Client: Which surface of the target does this nanobody cover?

Consultant: It covers one face of a helix and the neighbouring strand in a DUF302 domain-containing protein from Sinorhizobium. Structures and outcomes alike are computed rather than measured, with each effect judged by comparing modelled interfaces.

Client: Here is the target: MVPSDLENGIASHLSFEQTLARLLHGITRRHLKIFATIDFAADAGSVGMDLRPTAIIIFGNPTIGTHLLQDVQTSALDLPLKVLVYQDSRGEIWITHIDPVTIAERHGLGPEARQAAALMRQLLIELAAEAASR

And here is the starting nanobody: QVQLQESGGGLVQAGGSLRLSCAASGYWSSILLIGWYRQAPGKEREFVAAIFSDGDTNYADSVKGRFTISRDNAKNTVYLQMNSLKPEDTAVYYCAAVLLGRFGGLYWGQGTQVTVSS

Predicted complex (target, then binder):
């Protein structure tokens, strides 16, 4: 079950690793900065616990991100953008993200930042679609 | 831990060529992306080229047709062949890798200087 603020999720026809690689391909092709990646299943393994494949890529455009932070600094709690790839209990691979328009509403961002959030939403949809199949 | 070591930088005249190497130690099979970024003085670090785990490649528009990225899996090494060099290519070139797994994350080399004289 995906919470309502995560309704942008789509299934991937590719493996977990292949889906992540294609997301990285789409991010670099658009000249976006990769800030970090986190492999939660590997982190769970490091403490002796089991977790199905779960990873995030943290990425964005520092110029756009700085404009949003100059508007409302608490936006840093939800930025930079993140895309999640995970395997569910049925073995299916999913790509999802928090809707950037919801982020803008939560922090009370102004009209210019809300327009940027709409473009960020479209970017995430495109990245996910490209990563979900060959 | 992955360690990335760049080599092959130097001074070259405009129109010339250089080949950069990035040797990776450890965890080569876990690499989702390995490639090159560059940083000129006073500018932010920018993407140059990368090879992905599926064998696909990306290039920045400013280097397409002039630079070629390749890898040698037996040597755990990535190469950047830089042809038709311009003064605008002057920068410190960094090897970067994104890994999956226990030591996953984004890793950087220490950089190698490329200087293109006019």
């Amino acid at each position: 079950m995906v919470p309502s603020d995560l309704e942008n999720g789509i299934a991937s026809h590719l493996s977990f690793e292949q889906t992540l690689a294609r997301l990285l391909h789409g991010i670099t092709r658009r000249h976006l900065k990769i800030f970090a990646t986190i492999d939660f299943a590997a982190d769970a393994g490091s403490v002796g616990m089991d977790l199905r494949p779960t990873a995030i890529i943290i990425f964005g455009n520092p110029t756009i991100g700085t404009h949003l932070l100059q508007d409302v600094q608490t936006s840093a709690l939800d930025l930079p953008l993140k895309v999640l790839v995970y395997q569910d209990s049925r073995g299916e691979i999913w790509i999802t993200h928090i809707d950037p328009v919801t982020i803008a509403e939560r922090h009370g961002l102004g009209p210019e930042a809300r327009q940027a959030a709409a473009l960020m939403r479209q970017l995430l949809i495109e990245l996910a679609a490209e990563a979900a199949s060959r | 831990q992955v360690q990335l070591q760049e080599s092959g930088g130097g001074l070259v005249q405009a129109g010339g060529s250089l080949r950069l190497s990035c040797a990776a130690s450890g965890y080569w099979s876990s690499i989702l992306l390995i490639g090159w970024y560059r940083q000129a003085p006073g500018k932010e670090r920018e993407f140059v080229a990368a090879i992905f785990s599926d064998g696909d490649t990306n290039y920045a528009d400013s280097v397409k047709g002039r630079f070629t990225i390749s890898r040698d899996n037996a040597k755990n090494t990535v190469y950047l062949q830089m042809n038709s060099l311009k003064p605008e290519d002057t920068a410190v070139y960094y090897c970067a890798a994104v890994l999956l797994g226990r030591f996953g994350g984004l890793y950087w080399g220490q950089g190698t200087q490329v200087t293109v004289s006019s």

Consultant: Numbering runs sequentially along each chain, without an antibody scheme. Every edit is in the binder, and each step is compared with the reference, the best design so far.

Client: Take S29K/V98I. S29 grazes target E17, while V98 in CDR3 rests against target L24 and T37.

Consultant: Predicted binding is sharply reduced, with no reliable pose. Extra bulk at 98 may crowd the interface, but the lysine could equally be responsible.

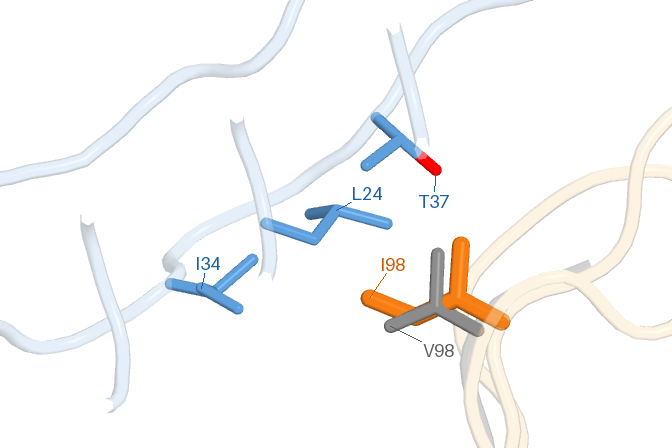
V98I beside target L24, I34 and T37, with the old side chain gray, the new one orange and target residues blue. The close-ups each come from a single predicted structure, whose polar contacts are dashed; the text follows the consensus of the predictions, so the two can differ.

Client: What about S53F/N58S in CDR2? S53 brushes target E17 and A21; N58 meets target H25 and R29 and hydrogen-bonds to T28.

Consultant: This is expected to hurt badly. The model cannot place the binder confidently, so a bulky ring and a shortened polar side chain both remain suspects.

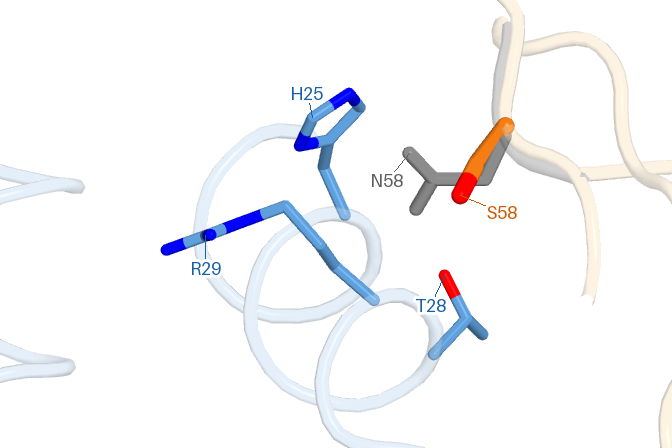
N58S laid onto the earlier pose, near target H25, T28 and R29.

Client: And L32Q/L100F? L32 in CDR1 contacts target E17, L20 and L24; L100 contacts target F16, L20 and D39.

Consultant: The pair is predicted to be deleterious, and the pose is uncertain. Polar glutamine may be a poor partner for the target's leucines.

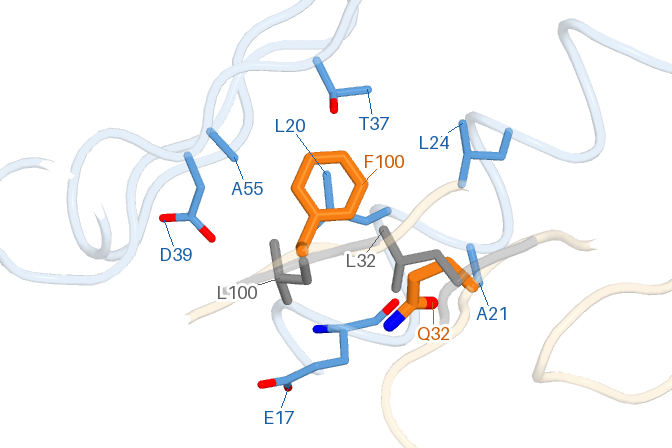
L32Q/L100F amid target E17, L20, L24, T37 and D39.

Client: Suppose those same leucines become L32Y/L100F.

Consultant: The modelled interface improves, making this the reference. Y32 lies against target E17, L20 and A21, and F100 reaches L20, T37, A55 and I57. Only position 32 differs from the previous step, so tyrosine is favored over glutamine, probably because its ring covers the nonpolar surface. The contribution of F100 is not isolated.

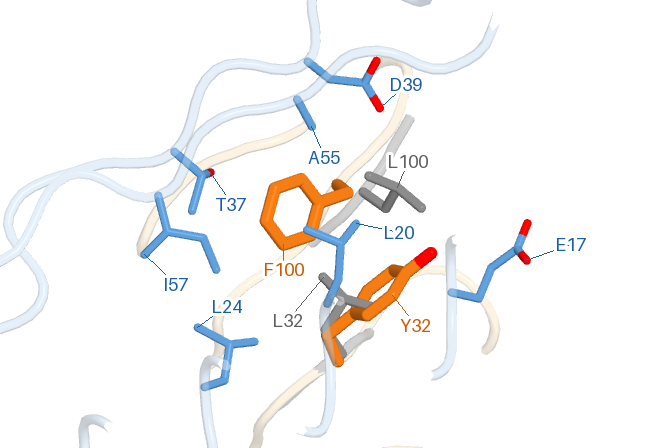
L32Y/L100F with target E17, L20, T37, A55 and I57.

Client: How does N58D fare? The asparagine still contacts target H25, T28 and R29.

Consultant: It is predicted to be beneficial and is carried forward. D58 only skims target H25 and R29, while binder D56 gains contact with H25. Those contacts explain little, though a negative charge near R29 plausibly helps.

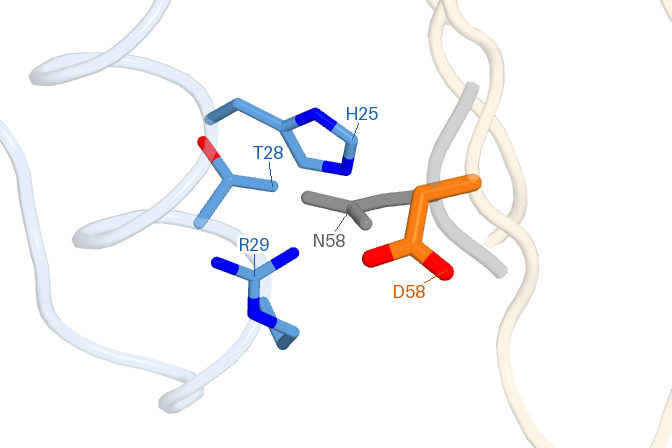
N58D near target H25, T28 and R29.

Client: Consider L33V/L106T. L33 sits against target L24, and L106 just reaches target I34.

Consultant: Predicted binding is improved, and both edits stay. The pose shifts: V33 meets target H25, and T106 hydrogen-bonds to target T28. Binder framework Y37 now engages target T28 and R29, while binder F47 and F52 lose some contacts. The smaller side chains may let the binder settle differently.

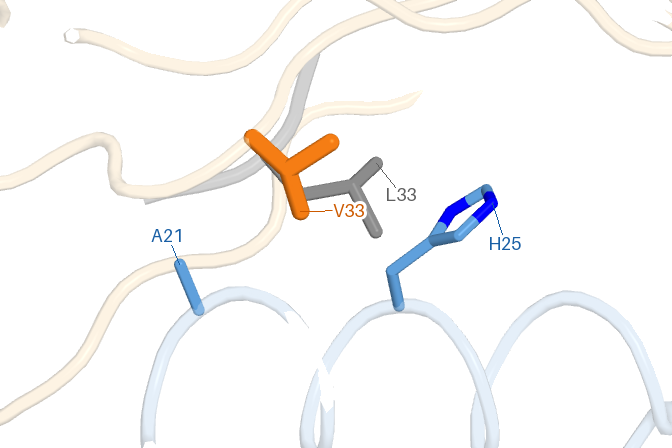
L33V near target A21 and H25, with the old binder laid onto the new pose.

Client: What of L99P/F100N? L99 grazes target L24, and F100 nestles among target L20, T37, D39 and A55.

Consultant: The modelled interface deteriorates greatly. P99 and N100 make only glancing contacts, and hydrogen bonds from binder G101 to target T37 and binder D54 to target Q18 disappear. Losing the ring probably uncovers a nonpolar patch, and proline may distort the loop.

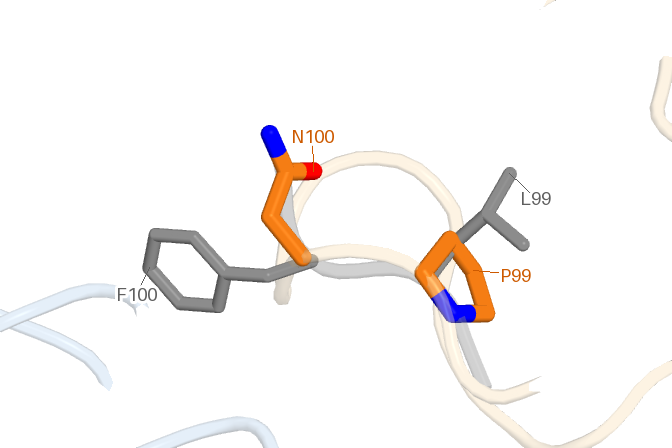
L99P/F100N, with the old binder laid onto the new pose.

Client: Then V33K/F52Y/L99Y? V33 touches target H25, F52 covers target A21, R22 and H25, and L99 brushes target L24.

Consultant: That variant is far less likely to bind, by the model, and finds no dependable pose. Lysine may be awkward against this positively charged stretch of helix, but the edits cannot be separated.

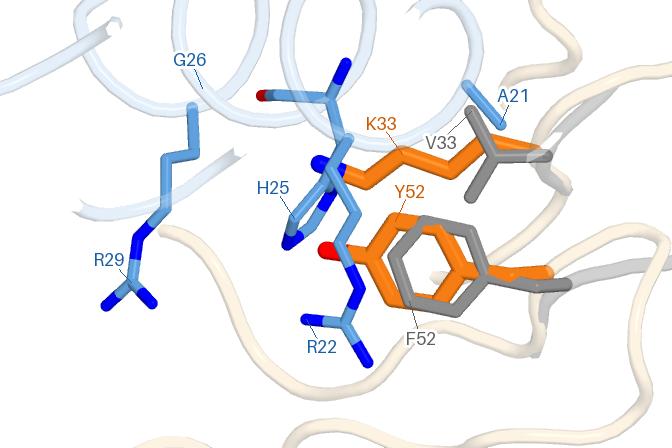
V33K/F52Y laid onto the earlier pose, by target A21, R22, H25 and R29.

Client: And V98R alone? The valine now rests against target L24 and T28.

Consultant: It is predicted to be strongly deleterious, with no trustworthy placement. A long, charged side chain probably cannot fit this close, largely nonpolar contact. The earlier isoleucine variant is consistent with limited room here.

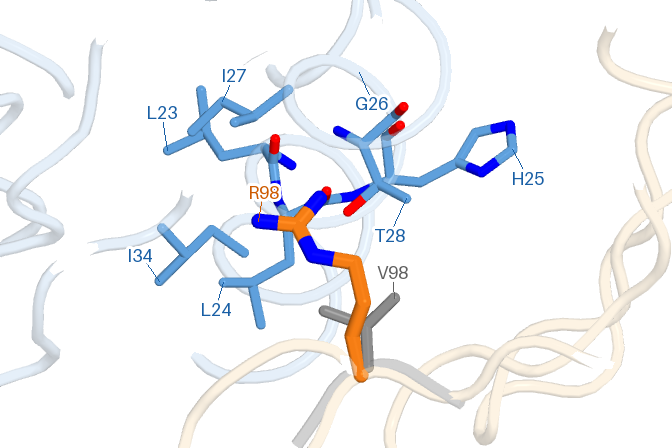
V98R laid onto the earlier pose, among target L24, I27, T28 and I34.

Client: How about D54S/F100Y/G101S? D54 hydrogen-bonds to target Q18 and pairs with R134, F100 occupies its patch, and G101's backbone bonds to target T37.

Consultant: Predicted binding is greatly reduced. S54 loses the salt bridge and hardly reaches Q18. Y100 keeps target L20, T37 and D39 but loses A55, and S101 retains a backbone bond to T37. The missing acid is a plausible cause, though the added hydroxyls may also matter.

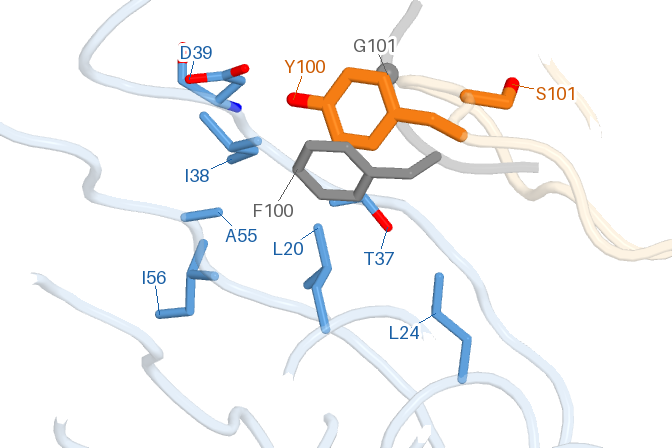
F100Y/G101S beside target L20, T37, D39 and A55.

Client: Take I34M/S53K/D56G. Binder I34 and S53 have no lasting target contact, and D56 forms salt bridges with target R22 and R134.

Consultant: Together they are expected to help, and this becomes the reference. K53 pairs with target E17, and although G56 gives up its bridges, binder D54 takes over target R22. M34 still makes no steady contact. Better charge matching is a likely reason, but no edit earns individual credit.

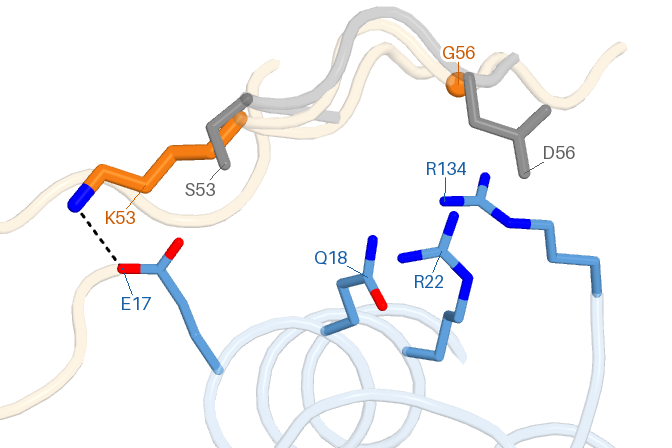
S53K/D56G near target E17, Q18, R22 and R134.

Client: What about K53R/F100R? That replaces the lysine paired with target E17 and the ring over target L20 and A55.

Consultant: The design is much less likely to bind, by the model. R53 has no stable partner. R100 forms salt bridges with target E17 and D39, but the nonpolar contacts go, as does binder G101's bond to target T37. Exposed charge pairs apparently cannot make up for those losses.

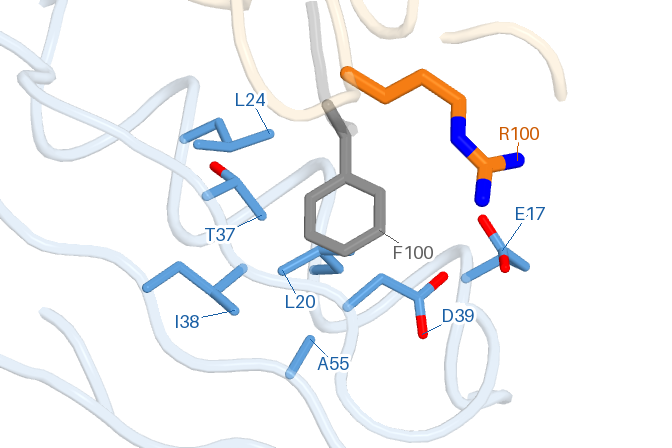
F100R among target E17, L20, T37, D39 and A55.

Client: And K53Y/G105Y/T106Y? K53 pairs with target E17, G105 grazes target I34, and T106 hydrogen-bonds to target T28.

Consultant: The modelled interface deteriorates. Y53 spreads over target E17, Q18 and A21, while Y105 and Y106 reach target I34 and bond to nearby backbone. But the salt bridge goes, and binder Y32 leaves target E17, L20 and A21, where binder I31 moves in. The new rings may displace better contacts.

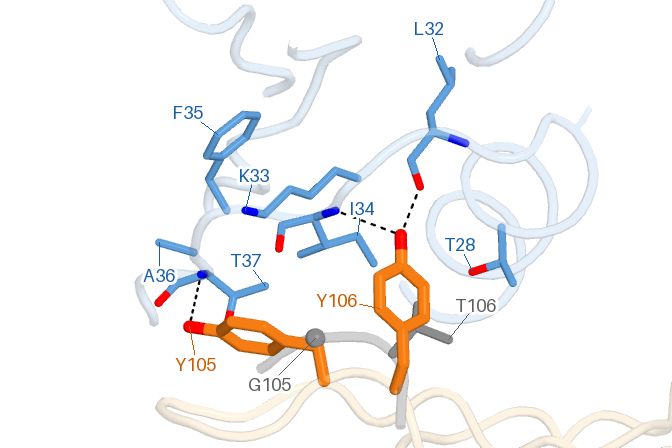
G105Y/T106Y along target T28, K33, I34 and T37.

Client: What does L99I do? The leucine only skims target L24 and T37.

Consultant: It is predicted to be neutral, so the reference keeps leucine. I99 just brushes T37, and a similar side chain at so marginal a contact presumably changes little.

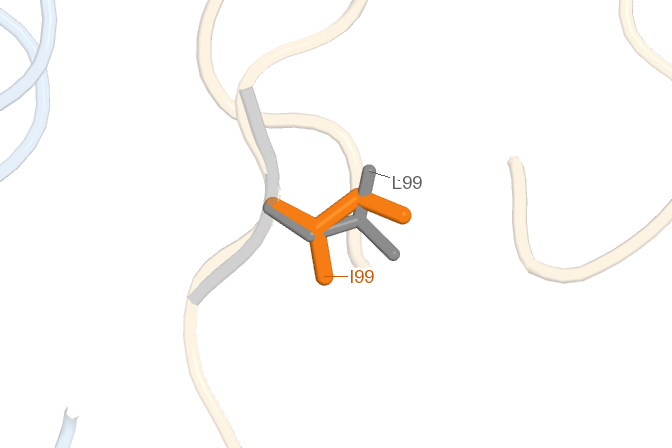
A close-up of L99I, with no target residue near enough to draw.

Client: And L99I/F100V/G101V, which also replaces the ring on target L20 and the glycine bonded to target T37?

Consultant: This is expected to hurt severely. The pose shifts, V100 moves to target E17 and A21, V101 loses the backbone bond, and binder Y32 leaves target L20 and L24. Since L99I alone is neutral, the valines are the likelier cause, perhaps too small at 100 and too constraining at 101.

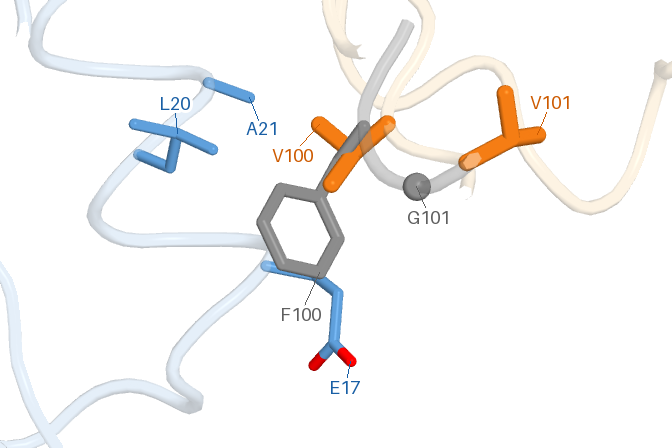
F100V/G101V near target E17, L20 and A21, with the old binder laid onto the new pose.

Client: How does F52W fare, where phenylalanine covers target A21, R22 and H25?

Consultant: Predicted binding is reduced. W52 touches the same residues, but binder D54 loses its salt bridge with target R22. The larger ring may disturb that pairing without adding anything useful.

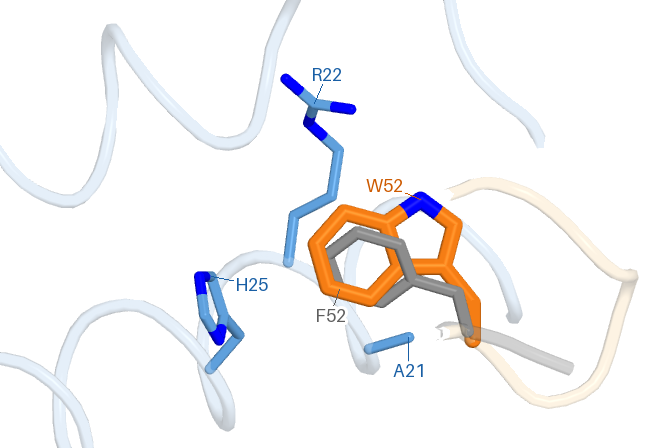
F52W against target A21, R22 and H25.

Client: Consider K53N/F100L/G104S. K53 pairs with target E17, F100 spans target L20 to A55, and G104 brushes target I34 and T37.

Consultant: The combination is predicted to be deleterious. N53 merely grazes target Q18, S104 makes no steady contact, and L100 sits on target E17, L20 and A21, away from the strand. Binder Y32 also loses target L20 and L24. Both the lost charge and the lost ring may contribute.

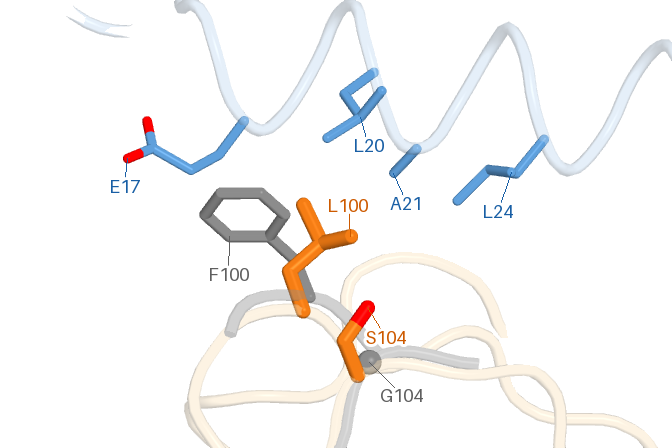
F100L/G104S near target E17, L20, A21 and L24, with the old binder laid onto the new pose.

Client: Which design is best overall?

Consultant: The one carrying L32Y/L33V/I34M/S53K/D56G/N58D/L100F/L106T. Its modelled interface is confident, and predicted binding is greatly improved over the start.

Its sequence is: QVQLQESGGGLVQAGGSLRLSCAASGYWSSIYVMGWYRQAPGKEREFVAAIFKDGGTDYADSVKGRFTISRDNAKNTVYLQMNSLKPEDTAVYYCAAVLFGRFGGTYWGQGTQVTVSS

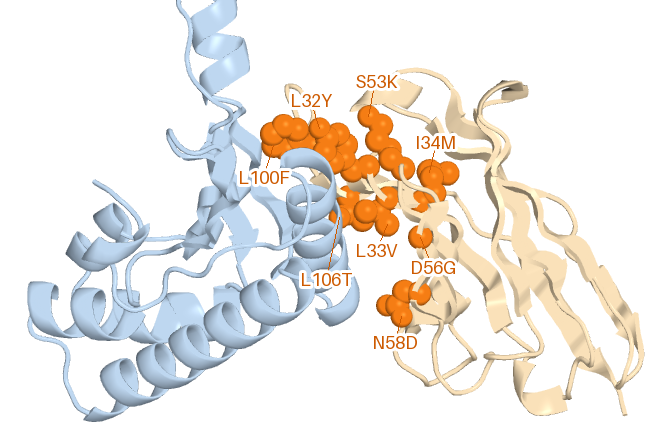
The final complex, with the target pale blue, the binder pale orange and side chains that differ from the start as orange spheres.

Client: So what does this target want from a binder?

Consultant: The predictions favor aromatic cover for its nonpolar patch: binder Y32 over target L20, A21 and L24, and F100 reaching target T37 and A55. Compact V33 and V98 suit the helix face, as does phenylalanine at 52. G101 bonds through its backbone to target T37, T106 bonds to target T28, and framework Y37 and F47 meet target R29.

Around that core they favor complementary charges: binder K53 for target E17, D54 for R22, and D58, which in the final model pairs with R29.

They disfavor arginine at 98, tryptophan at 52 and glutamine at 32. Replacing F100 or K53 also looks unwise, although those replacements always come with other edits.